# Substitutions in a nanobody against a FliG domain protein

An aspartate sits in a loop near the C-terminus of the target, a flagellar motor switch protein FliG C-terminal domain-containing protein from Pontibacterium. It forms part of the site for the binder, a 114-residue nanobody. Every structure and outcome here is a computed view of the interface, and none comes from a laboratory measurement.

Target sequence: MSIKPGWQRLASMLAGMSPADSDAMIVQIRHDDPALADWLIEQRFSFTDLIALAPVQLARLLAEVSDSDLILALRGLDTQQQQALLIGISKGRAANIQAELSVMTPVPKRNVEAAQQRTIDRAKRLEVEGRLTLTDEPMLD

Starting nanobody: QVQLVESGGGLVQAEGSLRLSCLVSGDFFSVGAVGWYRQAPGKQREFVARIRGSGKIRYADSVRGRFTISKDNSKKTLYLQMGSLQPEDTAVYYCRLVGALDYWGQGTQVTVSS

The two are predicted to dock like this:
Amino acid sequence: MSIKPGWQRLASMLAGMSPADSDAMIVQIRHDDPALADWLIEQRFSFTDLIALAPVQLARLLAEVSDSDLILALRGLDTQQQQALLIGISKGRAANIQAELSVMTPVPKRNVEAAQQRTIDRAKRLEVEGRLTLTDEPMLD
Amino acid sequence: QVQLVESGGGLVQAEGSLRLSCLVSGDFFSVGAVGWYRQAPGKQREFVARIRGSGKIRYADSVRGRFTISKDNSKKTLYLQMGSLQPEDTAVYYCRLVGALDYWGQGTQVTVSS
């Protein structure tokens, strides 16, 4: 794929925007340049994309995340999404987190989103350091 | 436990089209990443396309513009529409689900004749 000048800068700008504003801009871009819009969507990484990490990679990431942040981040997910992420940690840790989720009172949406973003930022930092792989890679037999 | 069963492979002439299907039994289809990989004779298995639970799609450069990946969460079925097929697309195509654990199908043969 041929990446044109400025596409990387645009992706960086969108990463600094709210999800709503970023989505609106991508819709506008799609009208003029569908290939760029598709490429920009591919560059975004959301919290639910962590479910798609290979199990070893997810385990490495979640070992770097506190229980309090993980509990908050999971409040923004449905039950099936929560279950998918919790398989990536030890059974003891998952049981403690599930117990906290079951008795947790409502929390501000901004707190959930902040915890999710801290987790995403940690994943990206680990990838830059070569300690985590966030991209889909060919599987060796 | 999750099982994946591919179908839709076969013999097709160059410039032809095929549609592959992958029926996923079990949990996590809607939230995991589902995708297609392929392995040509004598080569390593390579990425073709995938959809994450968020709906985000990625294609390998070699198939972008010719292949379209899609899924139907209610039918737990992943699709690959392959157009403008070339002999180089000849391979066994595998369905994969990643989410909590990593699952593969048994593969379906696609053969493109010139």

Numbering is sequential along each chain and follows no antibody scheme. That aspartate, target Asp136, initially forms a salt bridge with binder Arg50, while binder Arg52, Ser54 and Lys56 gather around target Asp49. CDR1 and CDR3 lie against a largely nonpolar surface that includes target Ile51, Ala52, Ala84 and Ile87. Each variant is built from the best design so far, called the parent sequence, and all substitutions are in the binder.

1. Relative to the parent sequence, would Val98 to Ile be expected to raise or lower binding? Lower it, most likely. Val98 in CDR3 rests against target Ala52, and with isoleucine the binder cannot be placed reliably. Both side chains are nonpolar and branched, which suggests that the extra carbon is too much for a snug site. Valine stays.

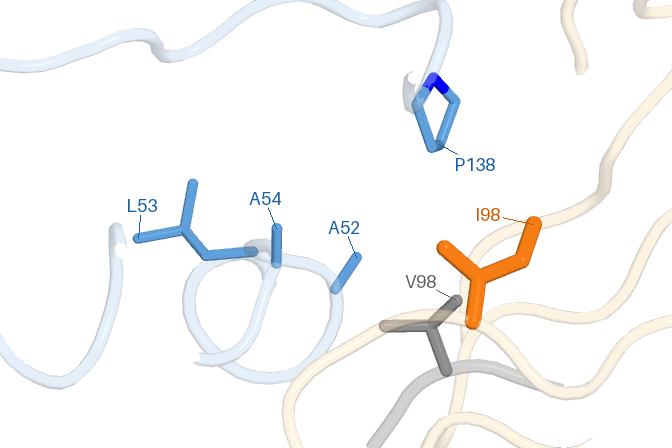
Val98 to Ile near target Ala52, Leu53, Ala54 and Pro138, with the old side chain gray, the new one orange and target residues blue. Throughout, dashed lines are the polar contacts of just the one model drawn; the text goes by what most predictions agree on, which may be fewer bonds.

2. Following Val31 to Asn, how does the binder compare with the parent sequence? It is predicted to bind worse. Val31 in CDR1 lies against target Ile51, Gln80 and Gln81, whereas the variant has no dependable bound arrangement. Asparagine is similar in size, but its amide may give up water without finding a good hydrogen bond in return.

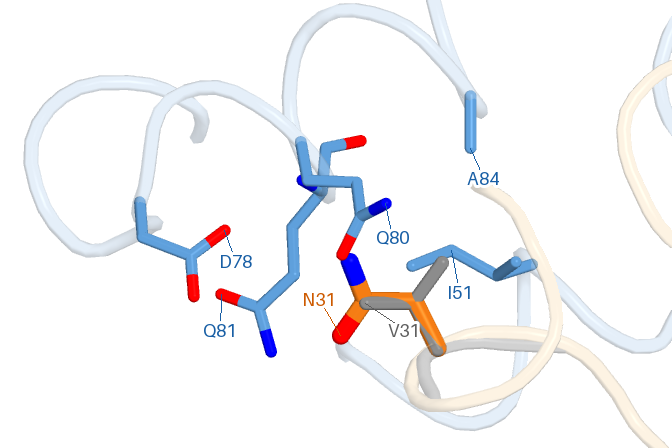
Val31 to Asn, overlaid on the parent's pose, near target Ile51, Gln80 and Gln81.

3. Is the Gly99 to Ile variant predicted to bind more strongly? No, it appears to bind more weakly. Gly99 in CDR3 only grazes target Ile51, and the variant's placement is uncertain. Light contact need not mean spare room: glycine may let the loop approach closely, or adopt a backbone shape that other residues resist.

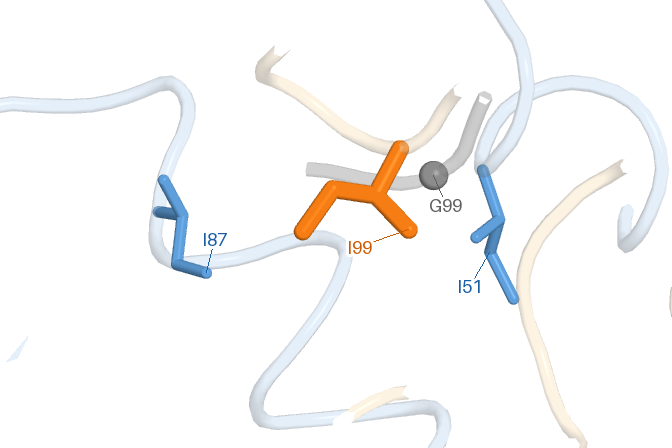
Gly99 to Ile beside target Ile51 and Ile87.

4. Can Gly32 to Arg be made without losing binding? No, predicted binding drops. Gly32 in CDR1 brushes target Ile51, and no trustworthy complex emerges with arginine. A plausible cause is the cost of placing a charge among nonpolar target residues such as Ile51, Ala84 and Ile87. The starting design remains the parent sequence.

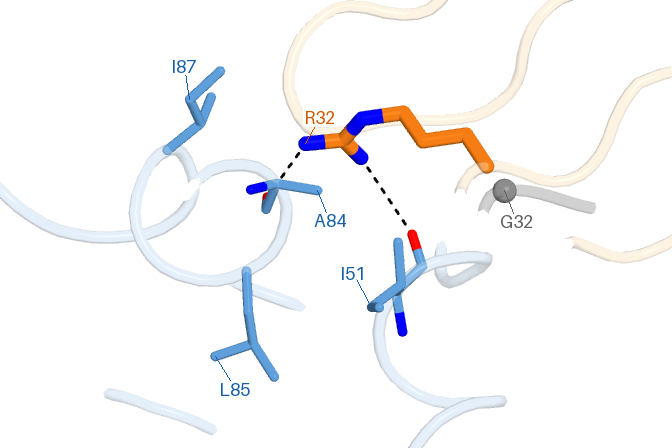
Gly32 to Arg among target Ile51, Ala84, Leu85 and Ile87.

5. How does a variant with Arg58 to Asp and Asp102 to Tyr fare against the parent sequence? It fares worse in the prediction. Arg58 in CDR2 lightly touches target Thr135 and Asp136, and Asp102 in CDR3 sits against target Pro55. The variant's contacts cannot be read with confidence. The new aspartate could repel target Asp136, or the tyrosine could crowd target Pro55, and this pair cannot separate the two.

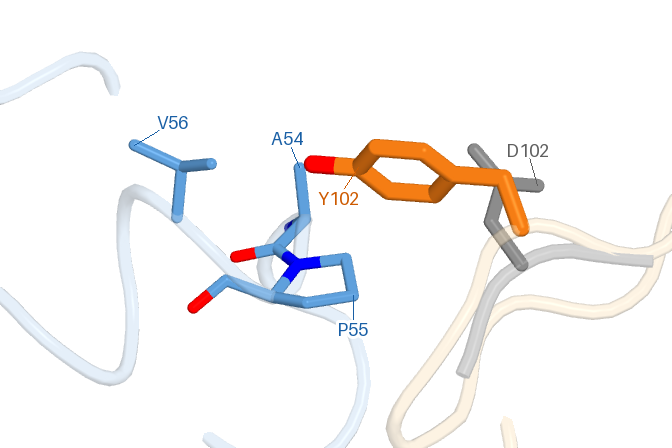
Asp102 to Tyr, overlaid on the parent's pose, near target Ala54, Pro55 and Val56.

6. Would Arg52 to Leu be expected to raise or lower binding? Raise it, most likely. Arg52 in CDR2 lies against target Phe45, Asp49 and Ala52 and forms a salt bridge with Asp49. Leucine keeps only the packing against Asp49, and binder Val31 loses its packing against target Ile51, so the contacts alone do not explain the gain. Perhaps a long, charged side chain is costly to confine here when binder Lys56 already pairs with the same aspartate. Leu52 enters the parent sequence.

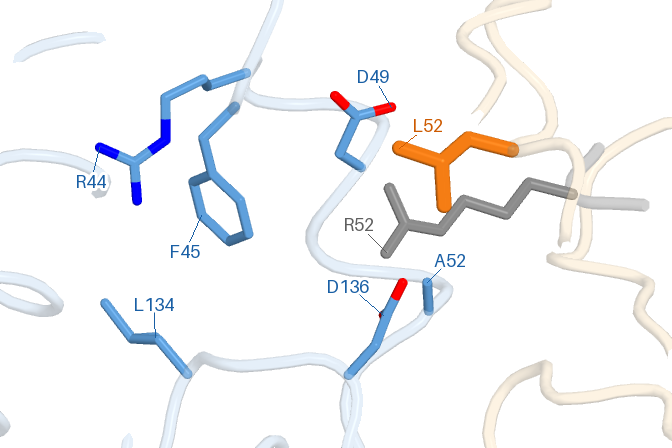
Arg52 to Leu near target Phe45, Asp49, Ala52 and Asp136.

7. Following Ser30 to Gly and Ile57 to Val, how does the binder compare with the parent sequence? Its modelled binding is worse. Ser30 in CDR1 grazes target Gln80, and glycine loses that touch. Position 57 in CDR2 makes no lasting target contact with either side chain. A looser CDR1 or poorer packing within the binder could be responsible, but neither substitution can be singled out.

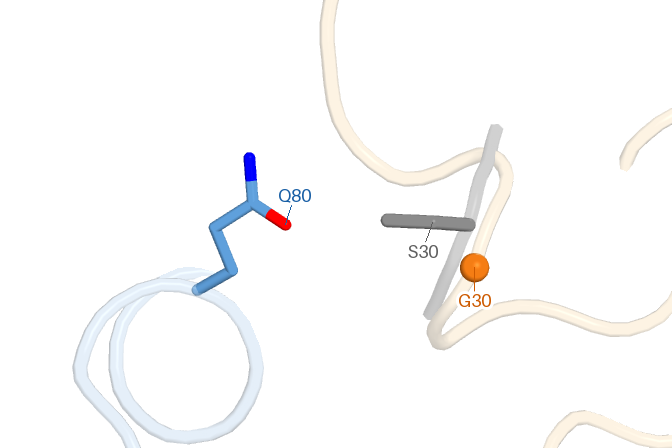
Ser30 to Gly beside target Gln80.

8. Is the variant with Gly32 to Tyr and Tyr59 to Pro predicted to bind more strongly? Yes, it appears to. Where glycine merely brushes target Ile51, Tyr32 packs against target Ile51 and Ala84 and hydrogen-bonds to the Ala84 backbone. An uncharged ring with a polar tip seems to suit this patch in a way that arginine does not. Position 59 in CDR2 has no stable target contact before or after. Elsewhere, binder Val98 shifts from target Ala52 to Ala54, while binder Phe47 and Trp104 gain packing against target Asp136 and Met139, respectively. The contacts point to Tyr32, though this variant alone cannot assign credit. Both substitutions are carried forward.

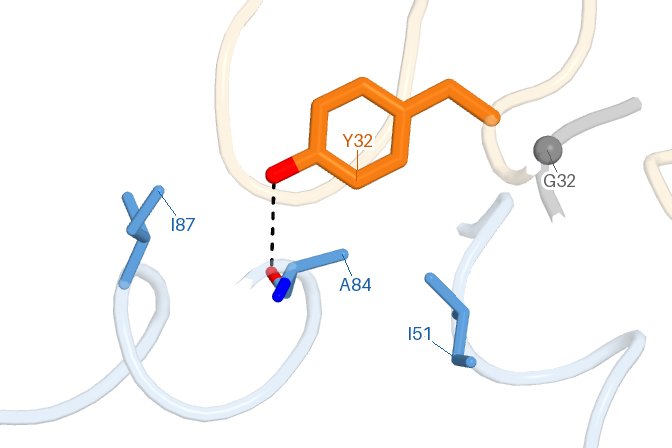
Gly32 to Tyr among target Ile51, Ala84 and Ile87.

9. Can Gly99 to His and Ala100 to Tyr be made together without losing binding? No, predicted binding drops sharply. In the parent sequence, Gly99 skims the target from Ile51 through Pro55, and Ala100 rests on target Ile87. The variant finds no convincing position on the target. Two rings probably overfill the space under CDR3, although the share of each is unknown.

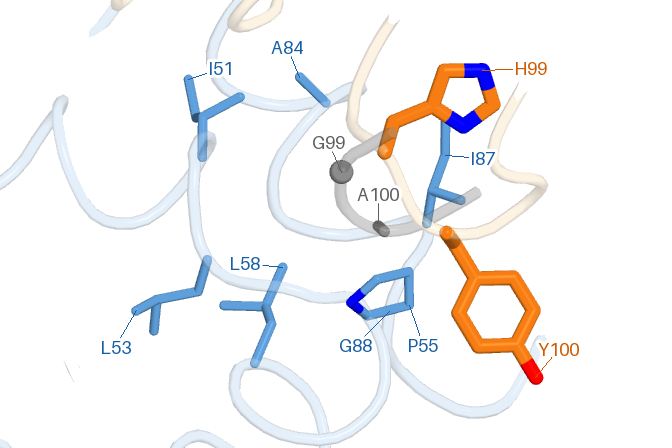
Gly99 to His and Ala100 to Tyr near target Ile51, Pro55, Leu58 and Ile87.

10. How does the Pro59 to Tyr variant fare against the parent sequence? It is predicted to fare better. Proline makes no lasting target contact, and the restored tyrosine just reaches target Glu42. Larger changes occur along the target's tail. Binder Tyr37 gains a hydrogen bond to the backbone of target Asp136 and packing against Pro138, and binder Arg58 gains a salt bridge with Asp136. Binder Tyr37 and Trp104 both leave target Met139. Proline lacks a backbone NH and may distort the strand that carries Arg58. Tyr59 is kept, so the new parent sequence differs from variant 6 only by Tyr32, which can now be credited with a predicted gain of its own.

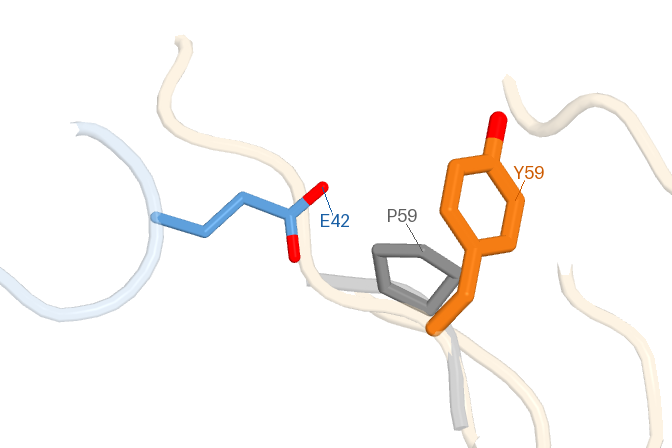
Pro59 to Tyr beside target Glu42, with the earlier binder overlaid on the new pose.

11. Would Ser30 to Ile be expected to raise or lower binding? Lower it, most likely. Isoleucine loses serine's light touch on target Gln80, as glycine does in variant 7, hinting that a small polar residue suits this edge. Binder Tyr37 also loses its hydrogen bond to target Asp136, and both it and binder Trp104 come off target Pro138. Binder Arg45 and Trp104 meet target Met139 instead. How a CDR1 substitution would cause these shifts is unclear.

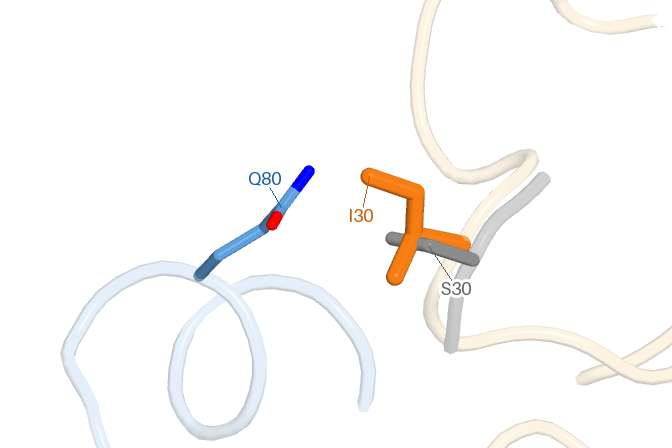
Ser30 to Ile beside target Gln80.

12. Following Val31 to Arg and Gly99 to Phe, how does the binder compare with the parent sequence? It is computed to bind far worse. Val31 packs against target Gln80, Gly99 runs close along target Ile51 through Pro55, and the variant cannot be positioned with confidence. Crowding at position 99 would agree with variant 3, but the long, charged arginine may contribute too.

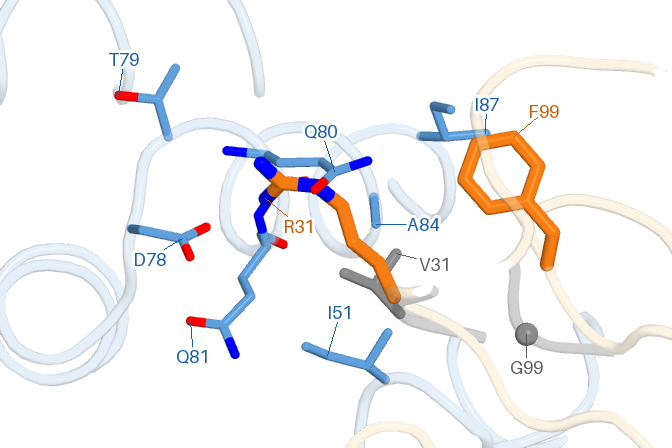
Val31 to Arg and Gly99 to Phe, overlaid on the parent's pose, near target Ile51, Gln80, Gln81 and Ile87.

13. Is the Ser54 to Thr variant predicted to bind more strongly? No, it appears comparable. Both residues offer a hydroxyl from CDR2, and both hydrogen-bond to target Asp49. Threonine adds packing against target Thr48, while a salt bridge between binder Arg64 and target Glu42 disappears. The preserved hydrogen bond may matter most, or the gain and loss may cancel. The parent sequence keeps serine.

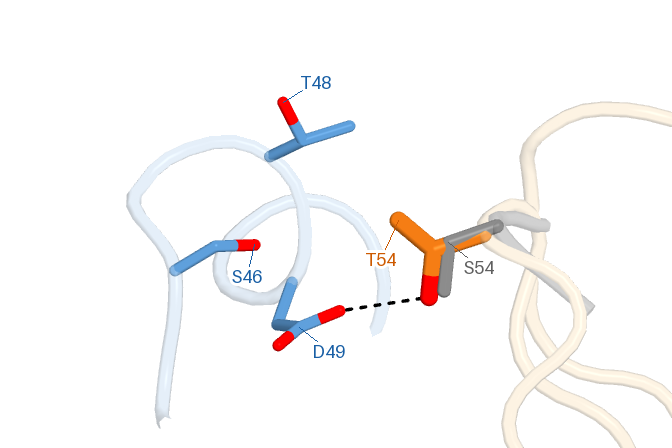
Ser54 to Thr near target Ser46, Thr48 and Asp49.

14. Can Arg96 to Phe and Gly99 to Leu be made together without losing binding? No, binding is expected to fall steeply. Arg96 in CDR3 lightly contacts target Ala54, Asp136 and Pro138, while Gly99 lines target Ile51 through Pro55. The variant yields no reliable complex. It removes a positive charge near the acidic tail and adds bulk at position 99, and either could account for the drop.

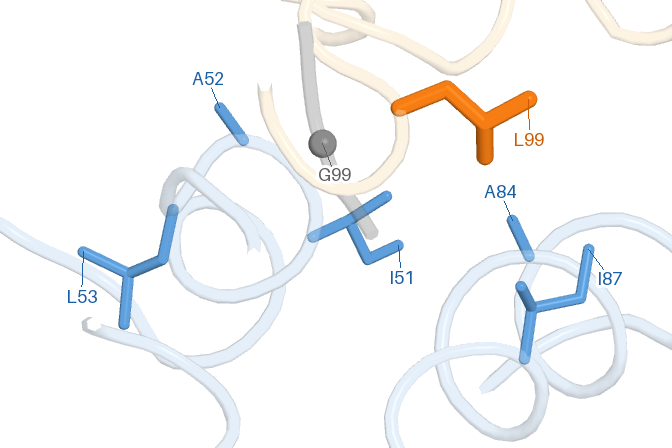
Gly99 to Leu, overlaid on the parent's pose, near target Ile51, Ala52, Leu53 and Ile87.

15. How does the Phe28 to Ile variant fare against the parent sequence? It fares far worse in the prediction. Phe28 in CDR1 spans Gln83, Ala84 and Ile87 on a target helix, and with isoleucine the binding arrangement becomes uncertain. Nonpolar character alone seems insufficient, perhaps because a shorter, branched side chain cannot cover the helix face as a flat ring does.

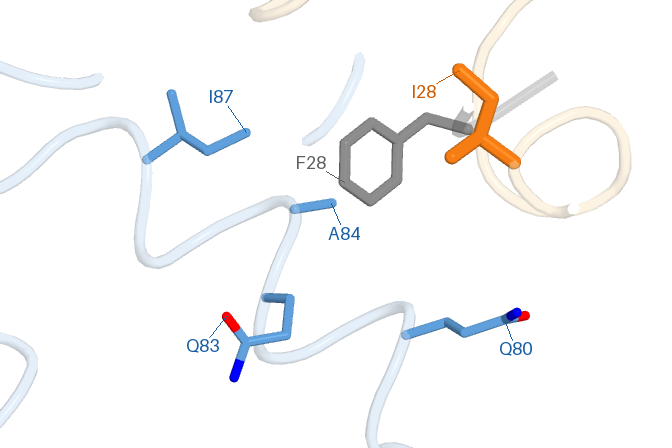
Phe28 to Ile near target Gln80, Gln83, Ala84 and Ile87.

16. Would Arg58 to Asp on its own be expected to raise or lower binding? Lower it, most likely, and by a wide margin. Arg58 forms a salt bridge with target Asp136, whereas aspartate holds no steady contact. Binder Tyr37 loses its hydrogen bond to target Asp136 and its packing against Pro138, and binder Lys56 loses its salt bridge with target Asp49. New packing of binder Phe28 against target Gln80 and binder Trp104 against target Met139 does not compensate. Reversing the charge probably repels the acidic tail, which may also play a part in variant 5.

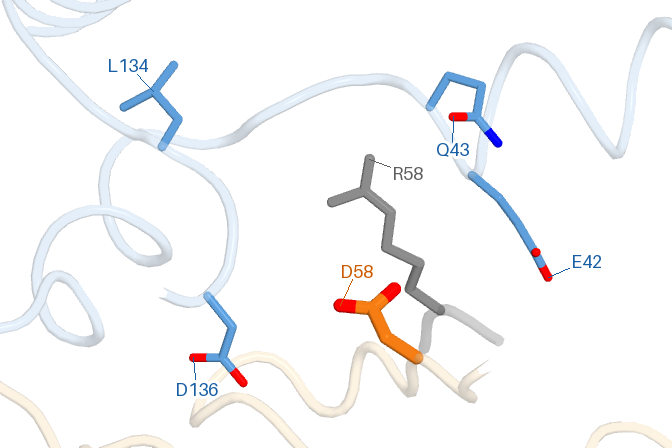
Arg58 to Asp near target Glu42, Gln43, Leu134 and Asp136.

The best design is variant 10, which differs from the start by Gly32 to Tyr and Arg52 to Leu. It is predicted to bind far better than the starting nanobody, with moderate confidence in the modelled interface.

Final nanobody: QVQLVESGGGLVQAEGSLRLSCLVSGDFFSVYAVGWYRQAPGKQREFVARILGSGKIRYADSVRGRFTISKDNSKKTLYLQMGSLQPEDTAVYYCRLVGALDYWGQGTQVTVSS

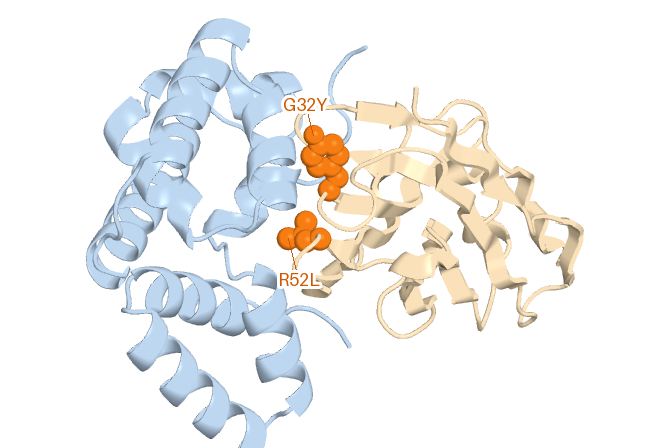
The whole final complex, with the target pale blue, the binder pale orange and the substituted Tyr32 and Leu52 side chains as orange spheres.

On the target's nonpolar surface around Ile51, Ala84 and Ile87, the predictions favor aromatic residues from CDR1: phenylalanine at binder position 28, and tyrosine at 32, where it also hydrogen-bonds to the target backbone. Around those rings they favor keeping the binder's compact Ser30, Val31, Val98 and Gly99.

At the acidic parts of the site, they favor well-placed positive charges and hydroxyls. Target Asp136 takes binder Arg50, Arg58 and Tyr37. Target Asp49 takes binder Lys56 and either serine or threonine at 54, yet leucine is preferred to arginine at 52, so not every salt bridge is worth keeping.

The predictions argue against adding bulk at binder position 98 or 99, trading the ring at 28 for isoleucine, and placing isoleucine at 30, asparagine at 31, arginine at 32 or a negative charge at 58.